Fitting a nanobody to a Deinococcus cupin

A surface that mixes greasy side chains with charges and exposed backbone is awkward to bind. Covering its hydrocarbon is favorable, but any polar group stripped of water along the way needs a new partner. That was the problem posed by this site, a patch of strands and loops on a cupin type-2 domain-containing protein from Deinococcus.

Target sequence: MERLTMSENVNVGEFTALPARVGMLSFAAGTVLPPGSHEQDEISFIHSGVLRAVSGGQSYTLRGGDVTLIPAGEVHEAEVLEDVTLSYVLLEKL

Starting binder, a 126-residue nanobody: EVQLVESGGGLVQPGGSLRLSCAASGFTFSKYNMYWVRQAPGKGLEWVATILSKDNPTYYVDSVKGRFTISRDNAKKSLYLQMNSLRAEDTAVYYCARNKEPDDPFTTGESLGKYRGQGTLVTVSS

Structure prediction before any mutation:
Amino acid sequence: MERLTMSENVNVGEFTALPARVGMLSFAAGTVLPPGSHEQDEISFIHSGVLRAVSGGQSYTLRGGDVTLIPAGEVHEAEVLEDVTLSYVLLEKL
Amino acid sequence: EVQLVESGGGLVQPGGSLRLSCAASGFTFSKYNMYWVRQAPGKGLEWVATILSKDNPTYYVDSVKGRFTISRDNAKKSLYLQMNSLRAEDTAVYYCARNKEPDDPFTTGESLGKYRGQGTLVTVSS
């Protein structure tokens, strides 16, 4: 997993590749996301909340304002610590 | 139509073993991550084990590590759970489940409840 923290100037919301899937989700505190993977690169925008993630064997605490990239095939799991809202983009390779 | 049919549950003494089976149909089994979830009396669904579609790595909730083994046979469209050293706290209805779609980025214990079979009861009691 790669993460961009809001302490940096970063352009967000730019589409450069199609096809892509865009979704929005919310999770209550205590929700467990079991280990899983998929063949698309995943970009996630954490709008609010706190979650602990393990991705590619490394642990992260993610918060509102964070942007993540999970590379295709990377195994990831999470536990929601405070109610989370997020948007995601799944990117197919061109 | 998607179907998942669990079997192999029963009554067993503490320290005993059971092997659960799940027959899948109505979807391309080999493309889906597969899961076992369980529901103890009066409790919510708990994730137990995952086996991924690609290269079949396995993952377990801490309480069952070293005792349970998840496996799959894509040719037979079947999922298995070998349960050893069973304890009273393992008493639950066990469900075979899949993710919503092969590329579902956010699978949860609750979402797995929507793509599960009817369950098989495991009772661990003296």

All structures and outcomes here were computed, and none was confirmed by experiment. Numbering runs sequentially along each chain and follows no antibody scheme. Each candidate was built on the current lead and compared with it, and every replacement was in the binder.

1. The Leu52Glu candidate was predicted to associate with the target more readily than the starting design. In CDR2, leucine had rested against target Gly36 and Val75, whereas glutamate hydrogen-bonded to the backbone and side chain of target Ser37. Binder Asn33 lost its own bond to that backbone, and binder Asp103 no longer sat near the like charge of target Glu92. A carboxylate probably suited the loop's polar groups better than a hydrocarbon did. This became the current lead.

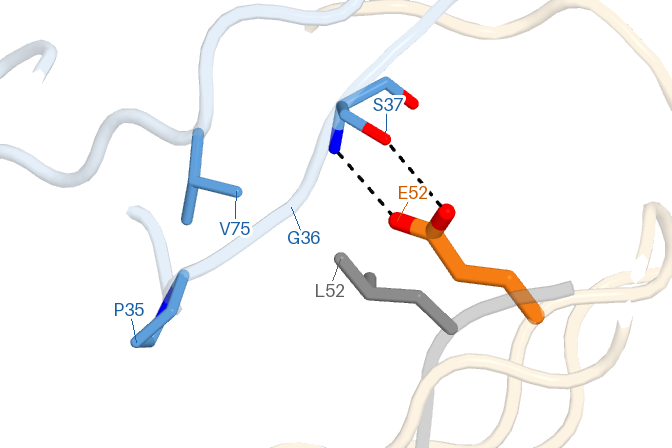
Leu52Glu, with the old side chain in gray, the new one in orange, and target Pro35, Gly36, Ser37 and Val75 in blue. The close-ups each come from a single predicted structure, whose polar contacts are dashed; a bond that most other predictions lack is treated as absent in the text.

2. Between the Pro105Arg candidate and the current lead, the better predicted binder was the lead. The CDR3 proline had nestled against target His38 and Leu90, and with arginine the complex could not be modelled reliably. A long, charged side chain may have been too much for that space. Proline was kept.

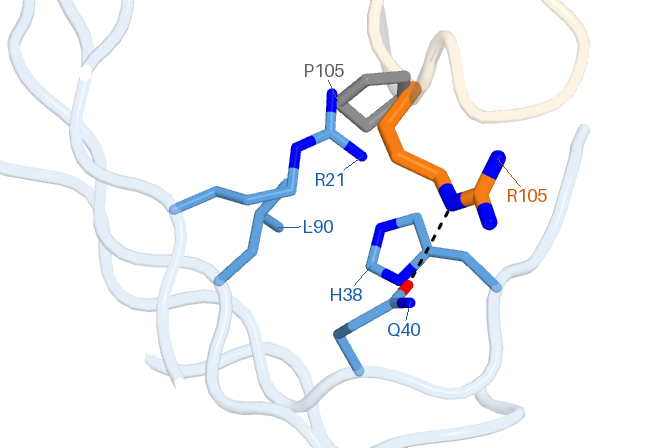
Pro105Arg beside target Arg21, His38, Gln40 and Leu90.

3. With Asp103Ser, Pro105Ala and Gly109Ala together in CDR3, predicted affinity went up. Ser103 kept the backbone hydrogen bond to target Arg21 and added one from its hydroxyl, while Ala105 touched target His38 and Leu90 as proline had. Ala109 lost glycine's backbone bond to target Val32, and binder Thr108 came away from target Leu33. These mixed changes did not reveal which replacement helped. All three were carried forward.

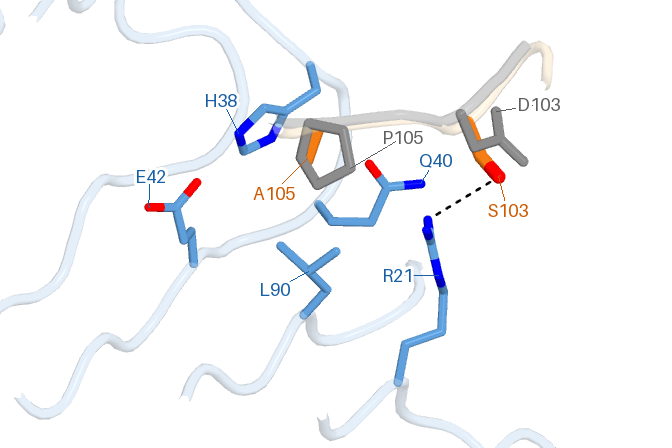
Pro105Ala and Asp103Ser among target Arg21, His38, Gln40, Glu42 and Leu90.

4. The computed verdict on Ala105Pro was essentially unchanged binding. The restored proline traded target His38 for Tyr88 while staying on Leu90, and binder Phe106 reached target Leu33 and Leu86. Either compact residue apparently fitted, which suggested that the previous gain owed more to position 103 or 109. The lead kept alanine.

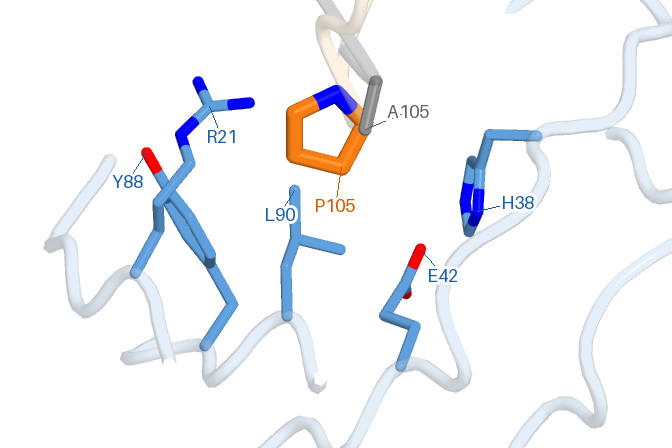
Ala105Pro near target His38, Glu42, Tyr88 and Leu90.

5. For Tyr59Lys with Thr108Ala, predicted binding fell sharply. Tyr59 in CDR2 had covered target Pro35, Gly36 and Val75, and Thr108 in CDR3 had met target Phe27 and Thr31. No trustworthy arrangement emerged for the candidate. Exchanging a flat ring for a flexible cation while shortening the threonine plausibly weakened both patches, though the effects could not be separated. Neither was kept.

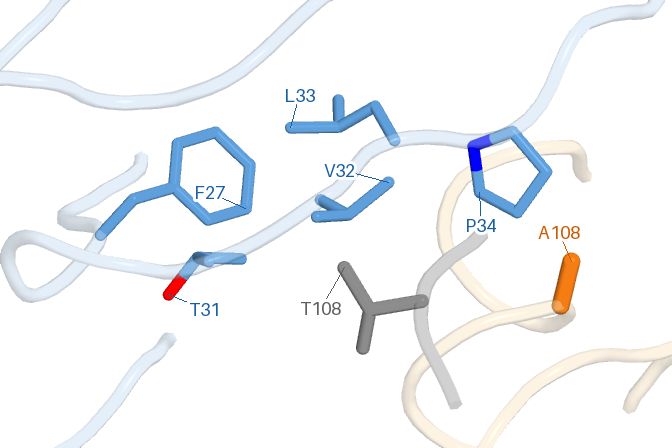
Thr108Ala laid onto the lead's pose, with target Phe27, Thr31, Val32, Leu33 and Pro34.

6. The candidate carrying Lys54Asn, Tyr59Phe and Ala109Gly was expected to associate less readily than the current lead, and was set aside. Lys54 in CDR2 had formed a salt bridge with target Glu39, whereas the shorter, neutral asparagine found no lasting partner. Phe59 preserved the tyrosine's packing, and Gly109 only grazed target Val32 and Pro34. The lost charge pair was a likely cause, although glycine's flexibility could also have contributed.

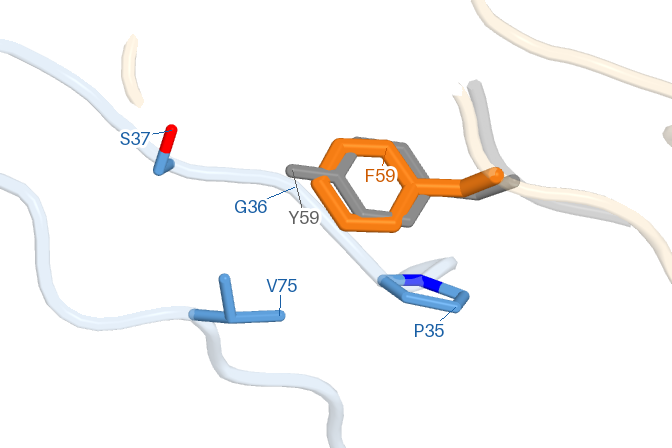
Tyr59Phe beside target Pro35, Gly36, Ser37 and Val75.

7. When Phe106Leu was set against the current lead, the lead was the better binder in the prediction. The CDR3 phenylalanine had lain among target Leu25, Phe27, Glu42 and Tyr88, of which leucine reached only Leu25 and Phe27. Binder Ser103 also lost its side-chain bond to target Arg21, and binder Ala105 exchanged target His38 for Tyr88. Leucine seemed too small to fill this pocket among the strands, and the ring stayed.

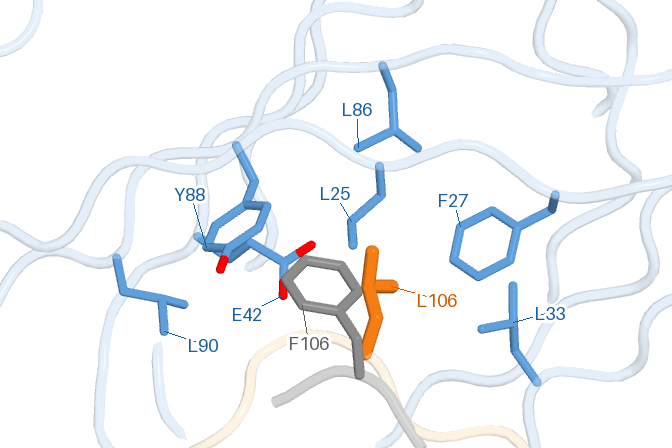
Phe106Leu among target Leu25, Phe27, Leu33, Glu42 and Tyr88.

8. Predicted affinity for the Phe106Tyr candidate stayed about the same. Tyrosine retained the ring's contacts, added target Leu33 and Leu86, and hydrogen-bonded to target Glu42 and Ser44. Binder Ser103 and Ala105 changed contacts just as they had with leucine. The new bonds may only have repaid those changes and the cost of removing water from a hydroxyl. Phe106 remained in the lead.

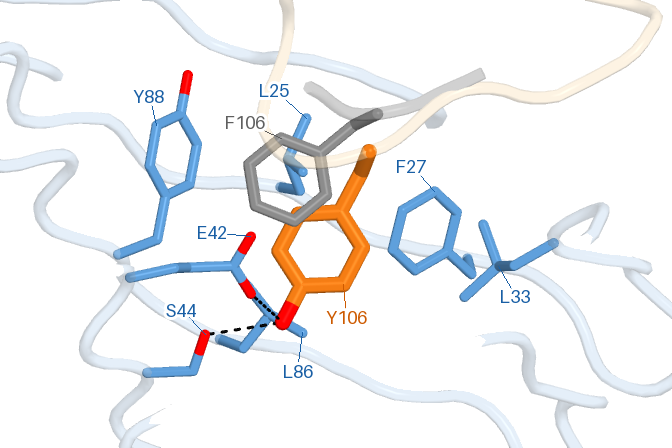
Phe106Tyr among target Leu25, Phe27, Glu42, Ser44 and Tyr88.

9. For Lys54Arg, Phe106Tyr and Thr108Tyr, the modelled verdict was reduced binding. Arg54 maintained the salt bridge to target Glu39, Tyr106 again bonded to target Glu42 and Ser44, and Tyr108 added target Leu33 to threonine's contacts. The contacts offered no clear explanation. Since Phe106Tyr alone had been neutral, suspicion fell on the larger residues at 54 and 108, or on the combination. The lead stood.

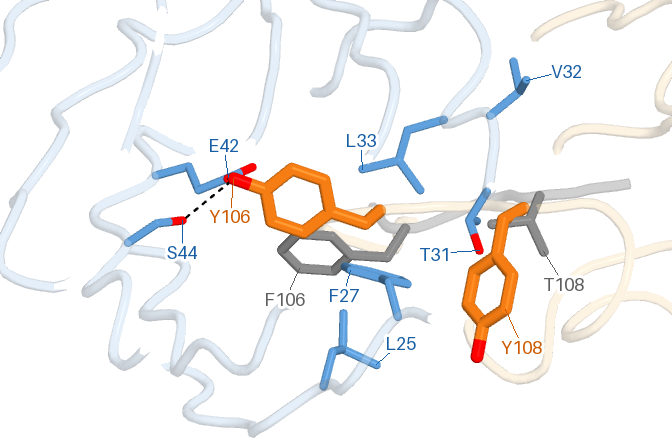
Phe106Tyr and Thr108Tyr with target Phe27, Thr31, Leu33, Glu42 and Ser44.

10. As for Ser103Trp, Thr108Ile and Ala109Arg, computed binding dropped steeply, and none was retained. Ser103 had bonded to target Arg21 and Thr108 had touched target Phe27 and Thr31, while Ala109 had no regular partner. The candidate's placement was too uncertain to read new contacts from. Added bulk along CDR3 may have kept the loop from seating, but no single replacement could be blamed.

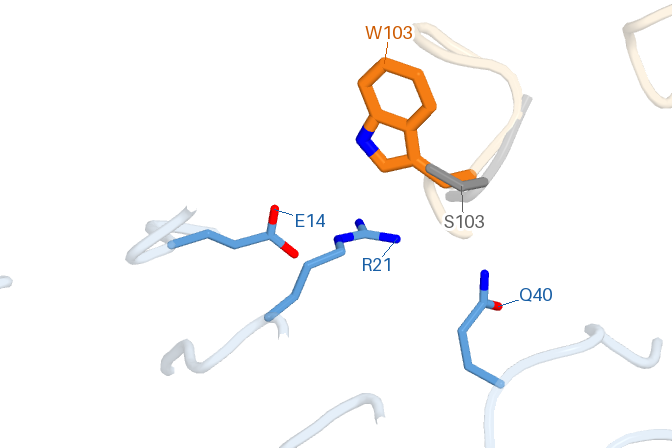
Ser103Trp laid onto the lead's pose, with target Glu14, Arg21 and Gln40.

11. The Ala105His candidate was predicted to associate far less readily than the current lead. Histidine left alanine's place against target His38 and Leu90 to touch target Leu33 and bond to Glu42, and the binder shifted. Binder Asp104 gained a salt bridge to target Arg21, but Ser103 lost its backbone bond there, and binder Phe106 parted from target Leu25 and Glu42. As with arginine, the position appeared to lack room. Alanine stayed.

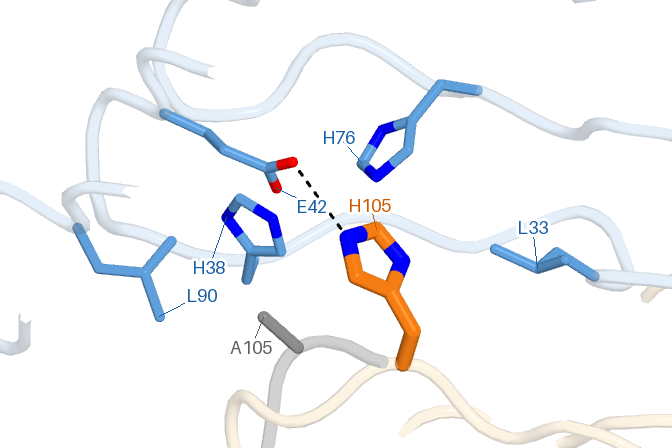
Ala105His near target Leu33, His38, Glu42, His76 and Leu90.

12. Of the Thr50Tyr candidate and the current lead, the stronger modelled binder was the lead, which was kept. Threonine in CDR2 had merely brushed target Pro35, whereas tyrosine lay on Pro35 and Gly36 and bonded to the backbone of target Ser37. However, binder Glu52 lost its bond to that backbone, and binder Lys54 and Tyr59 lost some packing. The new ring seemed to gain its contacts at its neighbors' expense.

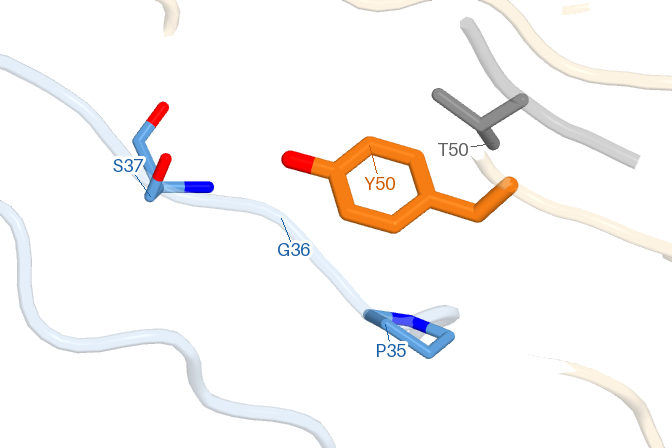
Thr50Tyr beside target Pro35, Gly36 and Ser37.

13. With Tyr59Phe and Ser103Ala, predicted affinity held roughly level. Phe59 still covered target Pro35, Gly36 and Val75, and Ala103 kept the backbone bond to target Arg21 while giving up serine's side-chain bond. Neither hydroxyl looked essential, which also made Tyr59Phe an unlikely culprit in candidate 6. The lead was unchanged.

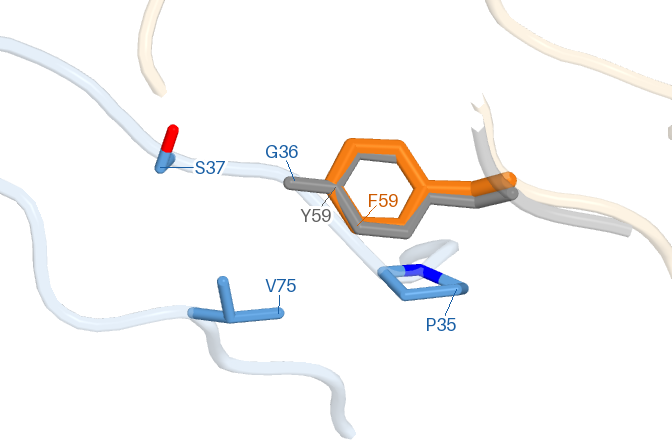
Tyr59Phe with target Pro35, Gly36, Ser37 and Val75.

14. The predicted verdict on Tyr59Pro with Ser103Met was greatly reduced binding, and both were dropped. No dependable complex was obtained. Proline removed the aromatic face that had covered target Pro35, Gly36 and Val75 and may have distorted the binder's backbone, while methionine put a long nonpolar chain where serine had bonded to target Arg21. Either could have been responsible.

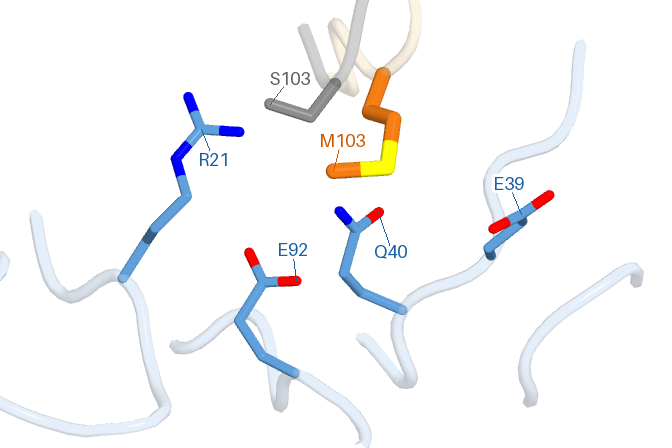
Ser103Met near target Arg21, Glu39, Gln40 and Glu92.

15. For Lys100Arg and Glu110Gln, modelled binding more or less stayed put. Neither CDR3 position had engaged the target consistently. Arg100 came near the like charge of target Arg21 without an evident penalty, and Gln110 remained unengaged. Both positions were probably peripheral, and neither replacement was adopted.

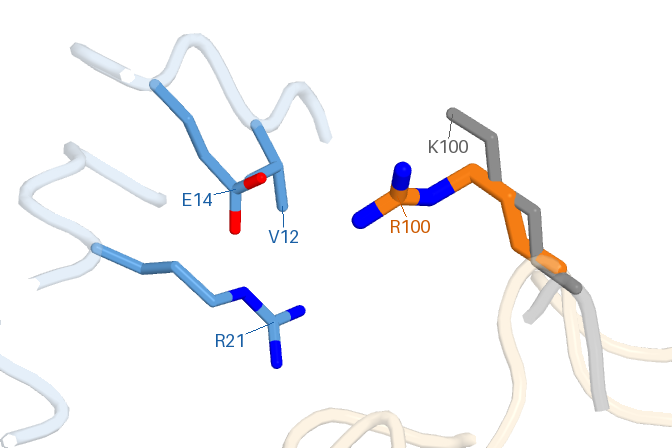
Lys100Arg with target Val12, Glu14 and Arg21.

16. The candidate with Ser103Asp and Ala109Val was predicted to associate more readily than the current lead, and replaced it. Asp103 kept only the backbone bond to target Arg21. Where alanine had made no lasting contact, Val109 pressed against target Val32 and Pro34 and formed a backbone-to-backbone hydrogen bond with Val32. Binder Thr108 also regained target Leu33. Valine's branched hydrocarbon suited this nonpolar strand edge and was the likelier contributor, although it was never tested alone.

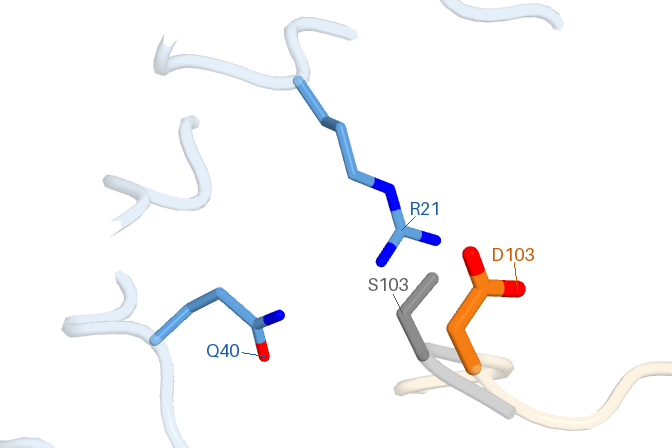
Ser103Asp beside target Arg21 and Gln40.

Candidate 16 was the best overall, with a confidently modelled interface and far better predicted binding than the start. Its net replacements were Leu52Glu, Pro105Ala and Gly109Val, since position 103 had returned to aspartate.

Final sequence: EVQLVESGGGLVQPGGSLRLSCAASGFTFSKYNMYWVRQAPGKGLEWVATIESKDNPTYYVDSVKGRFTISRDNAKKSLYLQMNSLRAEDTAVYYCARNKEPDDAFTTVESLGKYRGQGTLVTVSS

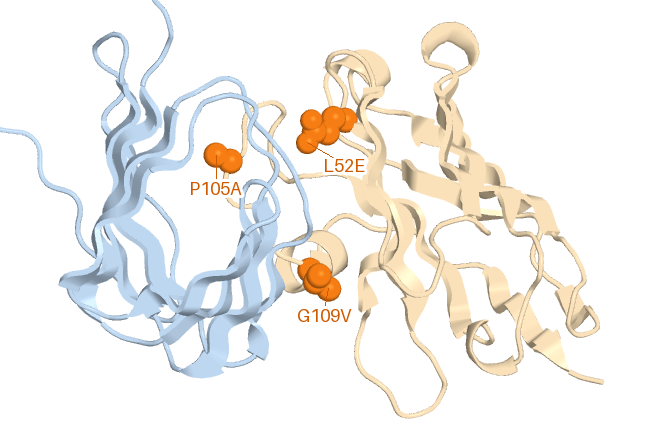
The whole final complex, with the target in pale blue, the binder in pale orange and the side chains that differ from the start as orange spheres.

Along the target loop from Pro34 to Glu39, the predictions favored a binder with glutamate at 52 to bond with target Ser37 and, less certainly, lysine at 54 to pair with target Glu39. Tyrosine or phenylalanine served at binder position 59 to cover target Pro35 and Val75, while the binder's framework Trp47, never varied, rested on target Pro34 and Pro35.

In CDR3, they favored phenylalanine or tyrosine at 106 for the pocket around target Leu25, Phe27 and Tyr88, with a compact alanine or proline at 105. Threonine at 108 and valine at 109 covered the target's strand edge in the best design. Binder position 103 held target Arg21 through its backbone and accepted aspartate, serine or alanine.

The predictions disfavored large residues at 105, leucine at 106 and tyrosine at 50. Combinations that removed the aromatic ring at 59 or put bulk at 103 or 108 also fared poorly. Extra contacts were no guarantee of better predicted binding, particularly when they displaced those a neighbor already made.